# Design review: a nanobody against an ESAT-6-like protein

Target, an ESAT-6-like protein from Chloroflexota: MGAPKIQADYDSLDQIAANFSKESDQTKQLLQRVKSCVDQLRNGGWIGKGAESFYKEMEEVVNPAMQRMMSALAEASSATKRVAEALRKAEEEGCALFS

Starting nanobody (VHH): QVQLQESGGGLVAAGGSLRLSCAASGNNLQYFNVGWYRQAPGKERELVASITFLDDTYYADSVKGRFTISRDNAKNTVYLAMASLKPEDTAVYYCAAGFLSSSRKTLSNPKAWEYWGQGTQVTVSS

Co-folded model of the target and the binder:
Amino acid sequence: MGAPKIQADYDSLDQIAANFSKESDQTKQLLQRVKSCVDQLRNGGWIGKGAESFYKEMEEVVNPAMQRMMSALAEASSATKRVAEALRKAEEEGCALFS
Amino acid sequence: QVQLQESGGGLVAAGGSLRLSCAASGNNLQYFNVGWYRQAPGKERELVASITFLDDTYYADSVKGRFTISRDNAKNTVYLAMASLKPEDTAVYYCAAGFLSSSRKTLSNPKAWEYWGQGTQVTVSS
């Protein structure tokens, strides 16, 4: 049946979109846990050139790169949903032609 | 890419309160560092408050204790609650967002921010 098959394709695309969003949210949660660990190091007095280099790497390189990755995963989720909507509209147009 | 729209500005008497909103579209603001800047006539833009994508906040000394920045991810919006307003708070307030270092130096540099709203006027009368 064409309609049940197309509906199953929408369900698969919806699941893929949800997976992208889930991976983005899990990455943010991971970074929040890492931040907690880094804060404990700072509060515990880890100092010196090695410590400052590590803090600088986290703030200036790692965090902005991870922001870009999380945003890209969210965009992939949105793009996948747009594909699913385009397929649904094509099915609706096909159905209207036969009415 | 993200589009930012500020709202909530207006005229208010000294001692009053306002809440500014920065609503985003085109992308999820929860992954961005977000800042509120203001520019009074004849002055340079200055950072008023910021919230990082990990929810760390910063406030300029001139507004600390009176202003509160917050994030509502469900509404894709960042707020600036302003209380105990003074005439010197009169300015155009801008929302900015970006993927940038969380250091005070970088957050205070207007050139580091990728996206800007168009601004909302806040006027505090004596």

The site is a helical surface where the target's nonpolar L31, M70 and A74 lie among polar S24, Q67 and S71, basic K28, K35 and R68, and acidic D25, E59 and E60. The nanobody meets it with all three CDR loops. Residues are numbered sequentially along each chain, not by an antibody scheme.

Every structure and binding outcome here comes from computation rather than experiment. Each step makes one or more swaps in the incumbent, the best design so far.

## 1. N33→Q, F99→Q, L100→Q

When it comes to N33→Q, F99→Q and L100→Q together, predicted binding gets worse. In the incumbent, N33 in CDR1 hydrogen-bonds to target Q67. In CDR3, F99 rests against target Q67, R68 and S71, while L100 only grazes the surface.

The variant cannot be placed reliably, so its contacts are unknown. Losing the ring or lengthening the amide at 33 could each spoil the fit around target Q67.

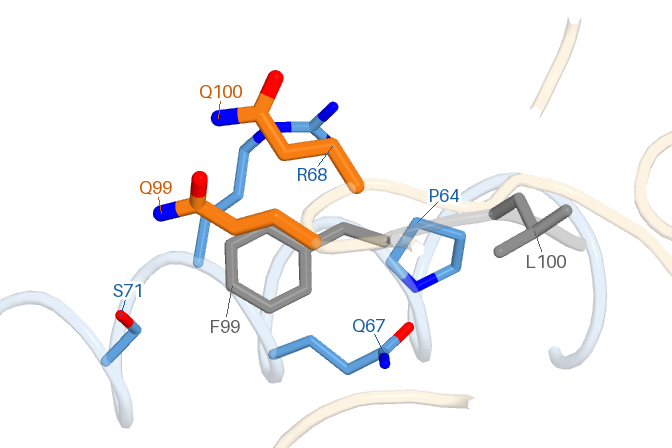
F99→Q and L100→Q laid onto the earlier pose, with old side chains in gray, new ones in orange, and target P64, Q67, R68 and S71 in blue. Dashes in these pictures mark polar contacts in a single prediction; the text counts only contacts that most of the models share.

## 2. Q30→E, F53→K, D56→F

What Q30→E, F53→K and D56→F do is sharply reduce predicted binding. Beforehand, Q30 in CDR1 hydrogen-bonds to target K28. In CDR2, F53 covers target L31, N63, Q67 and M70, and D56 forms a salt bridge with target K35.

No dependable model of the new complex emerges. Plausibly, a lysine is unwelcome on the nonpolar patch and the salt bridge is missed, but the effects cannot be separated.

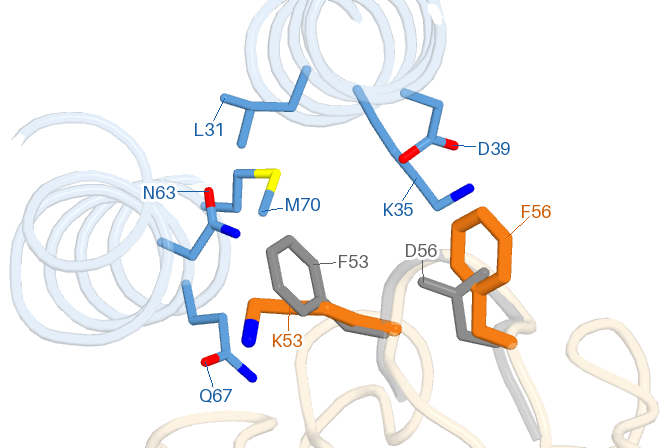
F53→K and D56→F laid onto the earlier pose, beside target L31, K35, Q67 and M70.

## 3. S101→G

Next to the incumbent, the S101→G variant is predicted to bind better, and it takes over. The CDR3 serine leans on target E60, whereas glycine only skims target E59, E60 and P64.

The gains appear elsewhere: the backbones of binder G98 and L100 now hydrogen-bond to target Q67, and that of F53 to target K28, although binder N27 loses its bond to target S71. Glycine permits backbone angles that other residues disfavor, which may let the loop settle more comfortably.

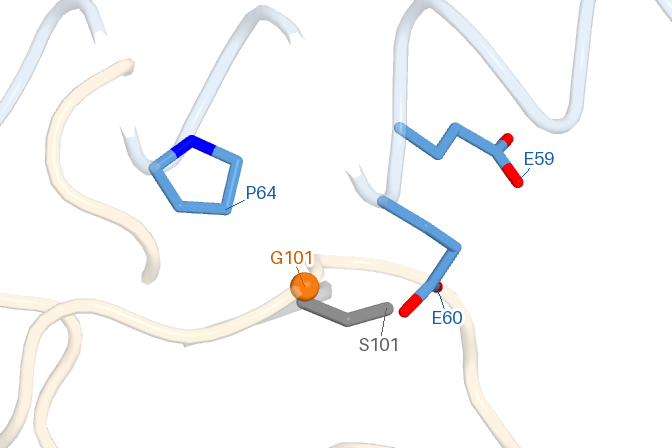
S101→G with target E59, E60 and P64.

## 4. Q30→L, Y31→S, L54→F

With Q30→L, Y31→S and L54→F, affinity is expected to fall steeply. In the incumbent, Y31 in CDR1 hydrogen-bonds to target S24, bonds through its backbone to target Q67, and lies against target M70, S71 and A74. Binder L54 contacts target L31 and K35, while Q30 now just brushes target K28.

The variant's placement is uncertain. Serine cannot span the surface that tyrosine covers, making it a likely but unproven cause.

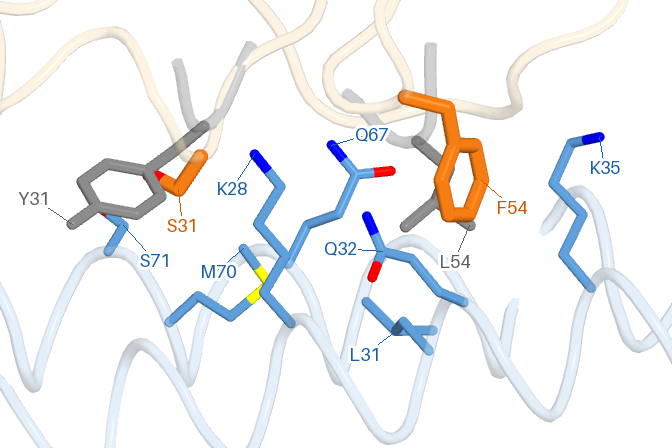
Y31→S and L54→F with target K28, L31, K35, Q67 and M70.

## 5. Y31→F

When it comes to Y31→F, modelled binding gets worse. The ring still meets target M70, S71 and A74, and the backbone bond to target Q67 survives, but the hydrogen bond to target S24 goes with the hydroxyl.

Binder F53 and L54 also shift their contacts, and a salt bridge gained between binder E114 and target R68 does not compensate. The hydroxyl appears to help anchor the ring.

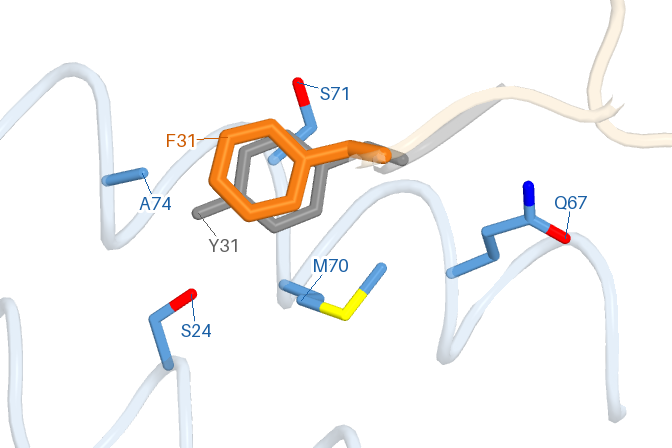
Y31→F with target S24, Q67, M70, S71 and A74.

## 6. T106→F

What T106→F does is greatly weaken predicted binding. This CDR3 threonine hydrogen-bonds to target E60, and without it no trustworthy pose is found. Phenylalanine has no hydroxyl to offer the carboxylate, and its bulk may also crowd the loop.

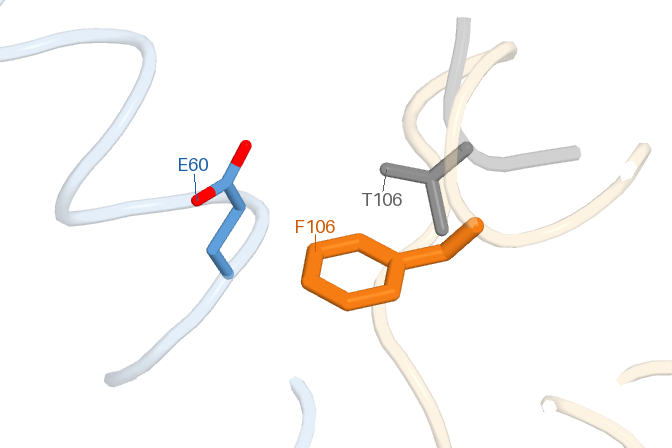
T106→F with target E60.

## 7. S103→H

Compared with the incumbent, the S103→H variant is predicted to bind worse. The CDR3 serine holds target E60 through both backbone and side chain. Histidine instead lies against target R42 and E59, with a backbone bond to the latter.

Binder G101 and S102 also gain bonds to target E59, but binder Y31 loses its bond to target S24, and F53 its bond to target K28. The local gains may come at the cost of unseating the other loops.

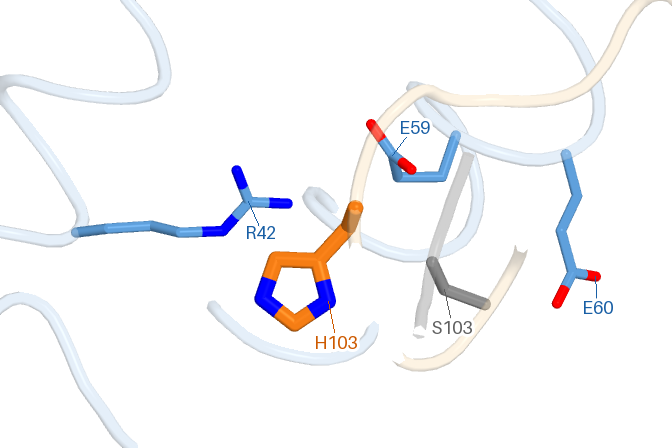
S103→H with target R42, E59 and E60.

## 8. F53→T

With F53→T, affinity is expected to drop sharply. The incumbent's ring spans target L31, N63, Q67 and M70, while the variant has no convincing bound arrangement. Short, branched threonine probably cannot cover this patch, which suggests that losing F53 also matters in step 2.

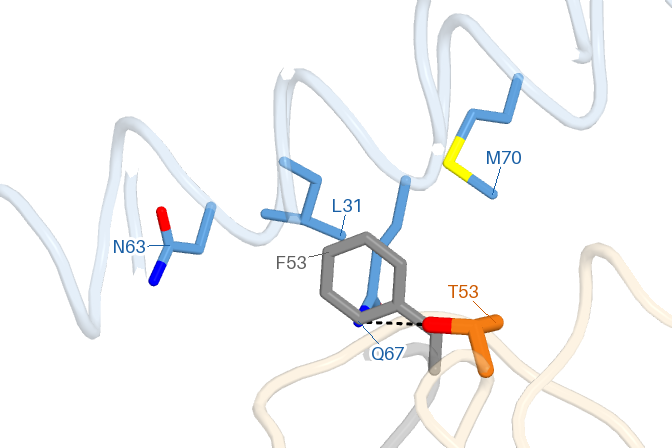
F53→T with target L31, N63, Q67 and M70.

## 9. S102→N

As for S102→N, predicted binding gets much worse. The CDR3 serine shares a backbone-to-backbone hydrogen bond with target E59, whereas asparagine makes only glancing contact with target K35 and E59.

The bonds from binder Y31 to target S24 and from the L100 backbone to target Q67 disappear too. The larger side chain may reshape the loop enough to disturb distant contacts.

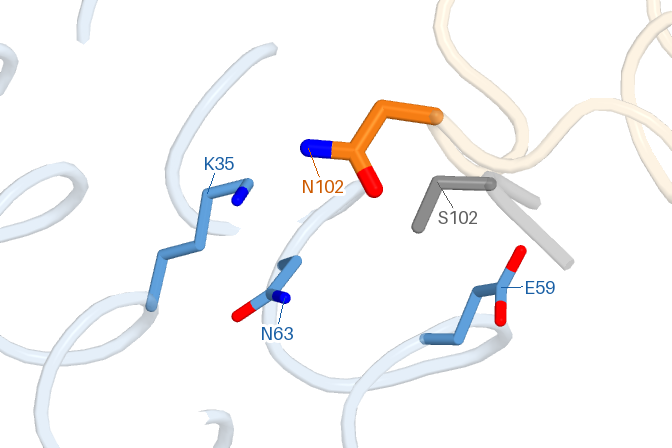
S102→N with target K35, E59 and N63.

## 10. N28→T

What N28→T does is boost predicted binding, and the swap joins G101 in the incumbent. In CDR1, the asparagine has no lasting target contact, and threonine merely grazes target A74.

Its neighbors gain more: binder N27 hydrogen-bonds to the side chain and backbone of target S71, and the Q30 backbone bonds to target K28. Threonine may favor a better CDR1 shape, outweighing the lost backbone bonds from binder G98 and L100 to target Q67.

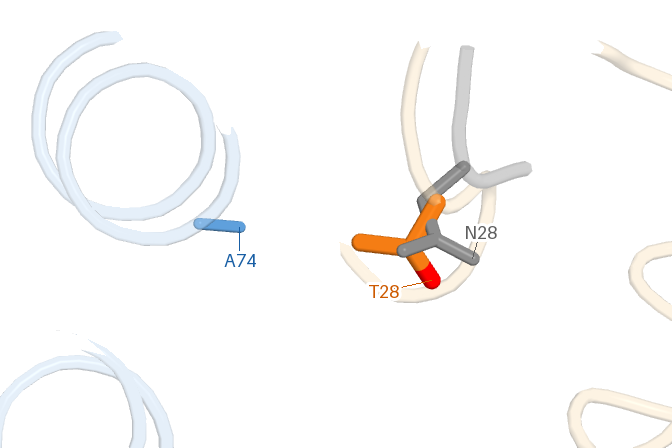
N28→T with target A74.

## 11. F32→I, F99→N, L100→K

Next to the incumbent, the variant with F32→I, F99→N and L100→K is predicted to bind far worse. Where F99 meets target Q67, R68 and S71, asparagine reaches only Q67. Binder position 32 stays marginal, and K100 finds no steady partner.

New polar contacts, including a salt bridge from binder D55 to target K28, accompany the loss of the CDR1 bonds gained in step 10. Removing the ring at 99 is a plausible cause, though F32 may also support its own loop.

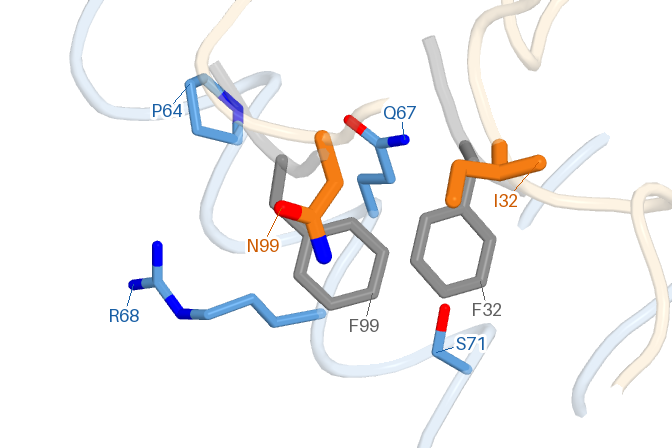
F99→N and F32→I with target P64, Q67, R68 and S71.

## 12. T28→V, F53→E, F99→Y

With T28→V, F53→E and F99→Y, affinity is expected to decrease greatly. Glutamate at 53 forms a salt bridge with target K35 but gives up target N63 and M70. Tyrosine at 99 keeps the old ring's contacts, adds target P64 and hydrogen-bonds to target S71. Valine at 28 has no stable contact, and the CDR1 bonds from step 10 vanish.

Charge on the nonpolar patch and an altered CDR1 are both reasonable suspects. Tyrosine's own effect remains unknown.

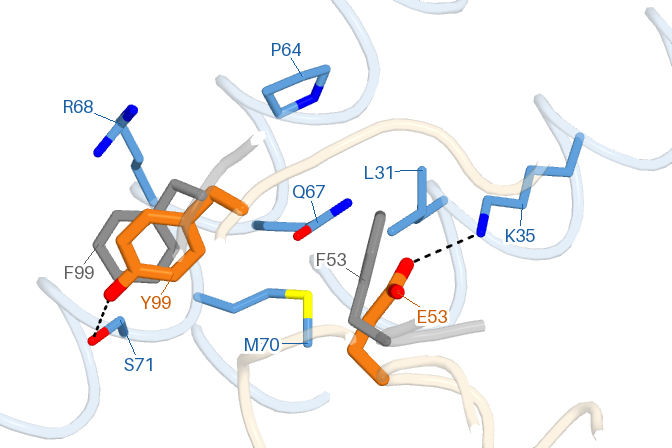
F53→E and F99→Y with target L31, K35, Q67, R68, M70 and S71.

## 13. L54→F

When it comes to L54→F, predicted binding stays about where it was, and the incumbent is kept. Leucine contacts target Q32 and K35, while phenylalanine contacts target L31 and K35. Next door, binder F53 gains packing against target K28 and loses it against N63. This looks like an even trade at a position with room for either side chain.

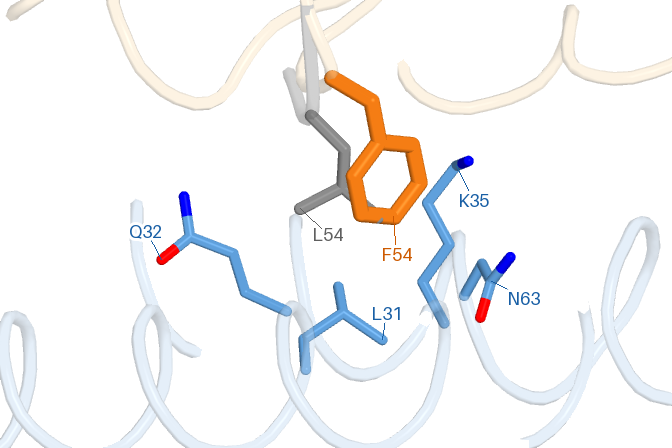
L54→F with target L31, Q32, K35 and N63.

## 14. Y31→F

What Y31→F does, now alongside T28, is severely reduce predicted binding. Here the tyrosine hydrogen-bonds to target S24 and D25. Phenylalanine loses those bonds while keeping the packing against target S24, K28, M70 and A74 and the backbone bond to target Q67. With so little else changing, this points to the hydroxyl more cleanly than step 5 does.

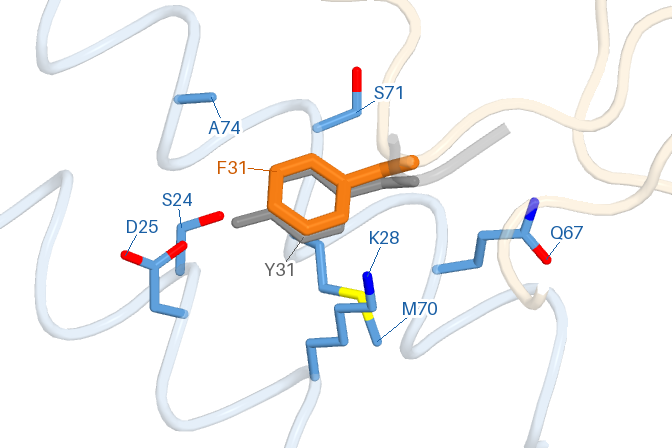
Y31→F with target S24, D25, K28, Q67, M70 and A74.

## 15. Y31→S, S102→I, S103→G

Against the incumbent, the variant with Y31→S, S102→I and S103→G is predicted to bind much worse. The swaps remove the tyrosine's ring, add a branched hydrophobe beside target E59 and E60, and delete the S103 hydroxyl that bonds to target E60. The complex cannot be modelled with confidence, and any of these changes could contribute.

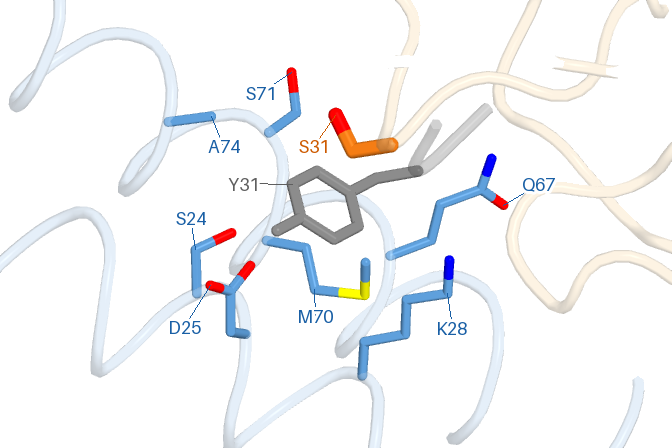
Y31→S with target S24, D25, K28, Q67, M70 and A74.

## 16. G98→S

With G98→S, affinity is expected to fall a long way. This CDR3 glycine hardly touches target Q67, and the variant has no reliable pose, so the contacts do not explain the loss. The position may lack room for a side chain or need glycine's backbone freedom.

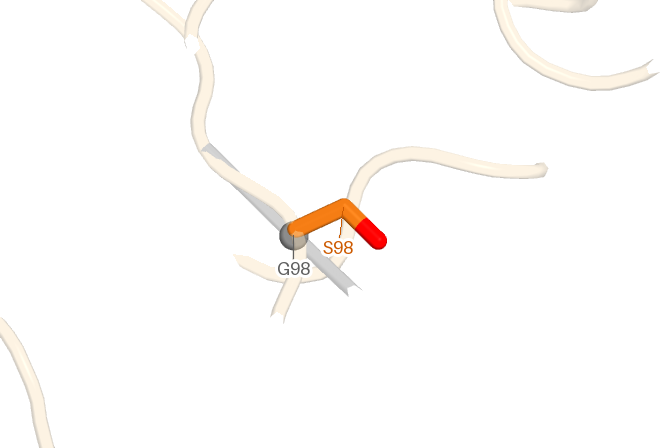
G98→S laid onto the earlier pose, with no target residue close enough to draw.

## 17. Q30→E, L54→F, Y58→L

When it comes to Q30→E, L54→F and Y58→L, predicted binding gets better, and all three are kept. E30 forms a salt bridge with target K28 in place of a backbone hydrogen bond. F54 again trades target Q32 for L31 while retaining K35, and position 58 in CDR2 has no steady target contact before or after.

Binder F53 gains packing against target K28, and F99 against target P64, while Y31 exchanges packing against target S24 and K28 for S71. Since L54→F alone is about neutral, the salt bridge is an attractive explanation, but Y58→L or a joint effect cannot be excluded.

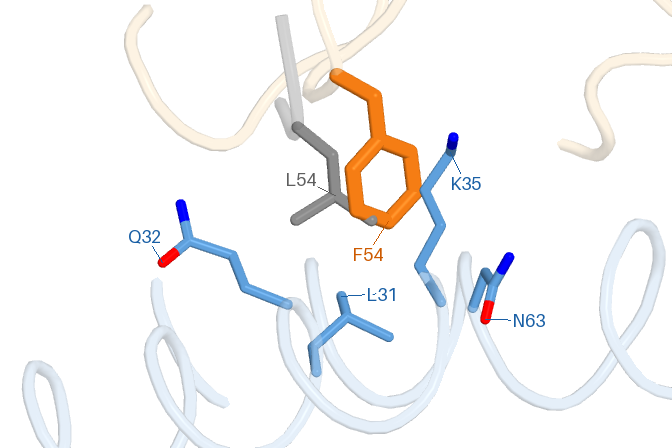
L54→F with target L31, Q32, K35 and N63.

## The resulting design

The overall best carries N28→T, Q30→E, L54→F, Y58→L and S101→G. It has a confidently modelled interface and is predicted to bind far better than the starting nanobody.

Final sequence: QVQLQESGGGLVAAGGSLRLSCAASGNTLEYFNVGWYRQAPGKERELVASITFFDDTLYADSVKGRFTISRDNAKNTVYLAMASLKPEDTAVYYCAAGFLGSSRKTLSNPKAWEYWGQGTQVTVSS

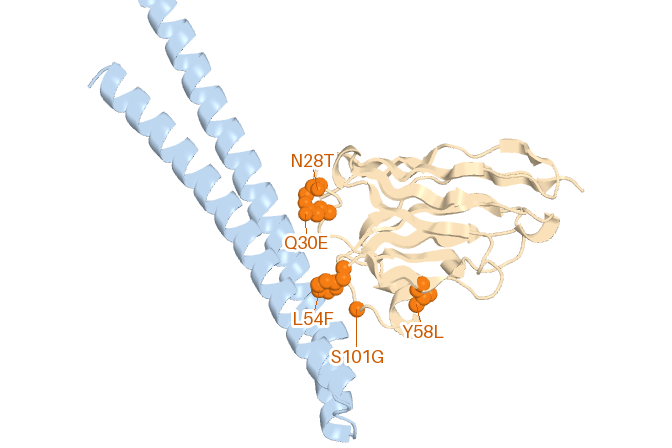
The whole final complex, with the target in pale blue, the binder in pale orange, and side chains that differ from the start as orange spheres.

## What this target wants

The predictions favor an aromatic core: binder Y31 against target M70 and S71, F53 over target L31, Q67 and M70, and F99 along target P64, Q67, R68 and S71. Single swaps support Y31 and F53, while the case for F99 rests on combined swaps. Tyrosine beats phenylalanine at 31 both times, although its bonds to target S24 and D25 are not evident in the final model.

Around that core, they favor matched polar partners: acidic E30 and E114 for target K28 and R68, the amides N27 and N33 for target S71 and Q67, and the small hydroxyl side chains of S103 and T106 for target E60. They also favor glycine at binder positions 98 and 101, serine at 102 and threonine at 28, probably for loop shape. Position 54 accepts leucine or phenylalanine.

The changes to avoid, on these predictions, are small or charged replacements for the core rings, loss of the Y31 hydroxyl, and added bulk at CDR3 positions 98, 102, 103 and 106.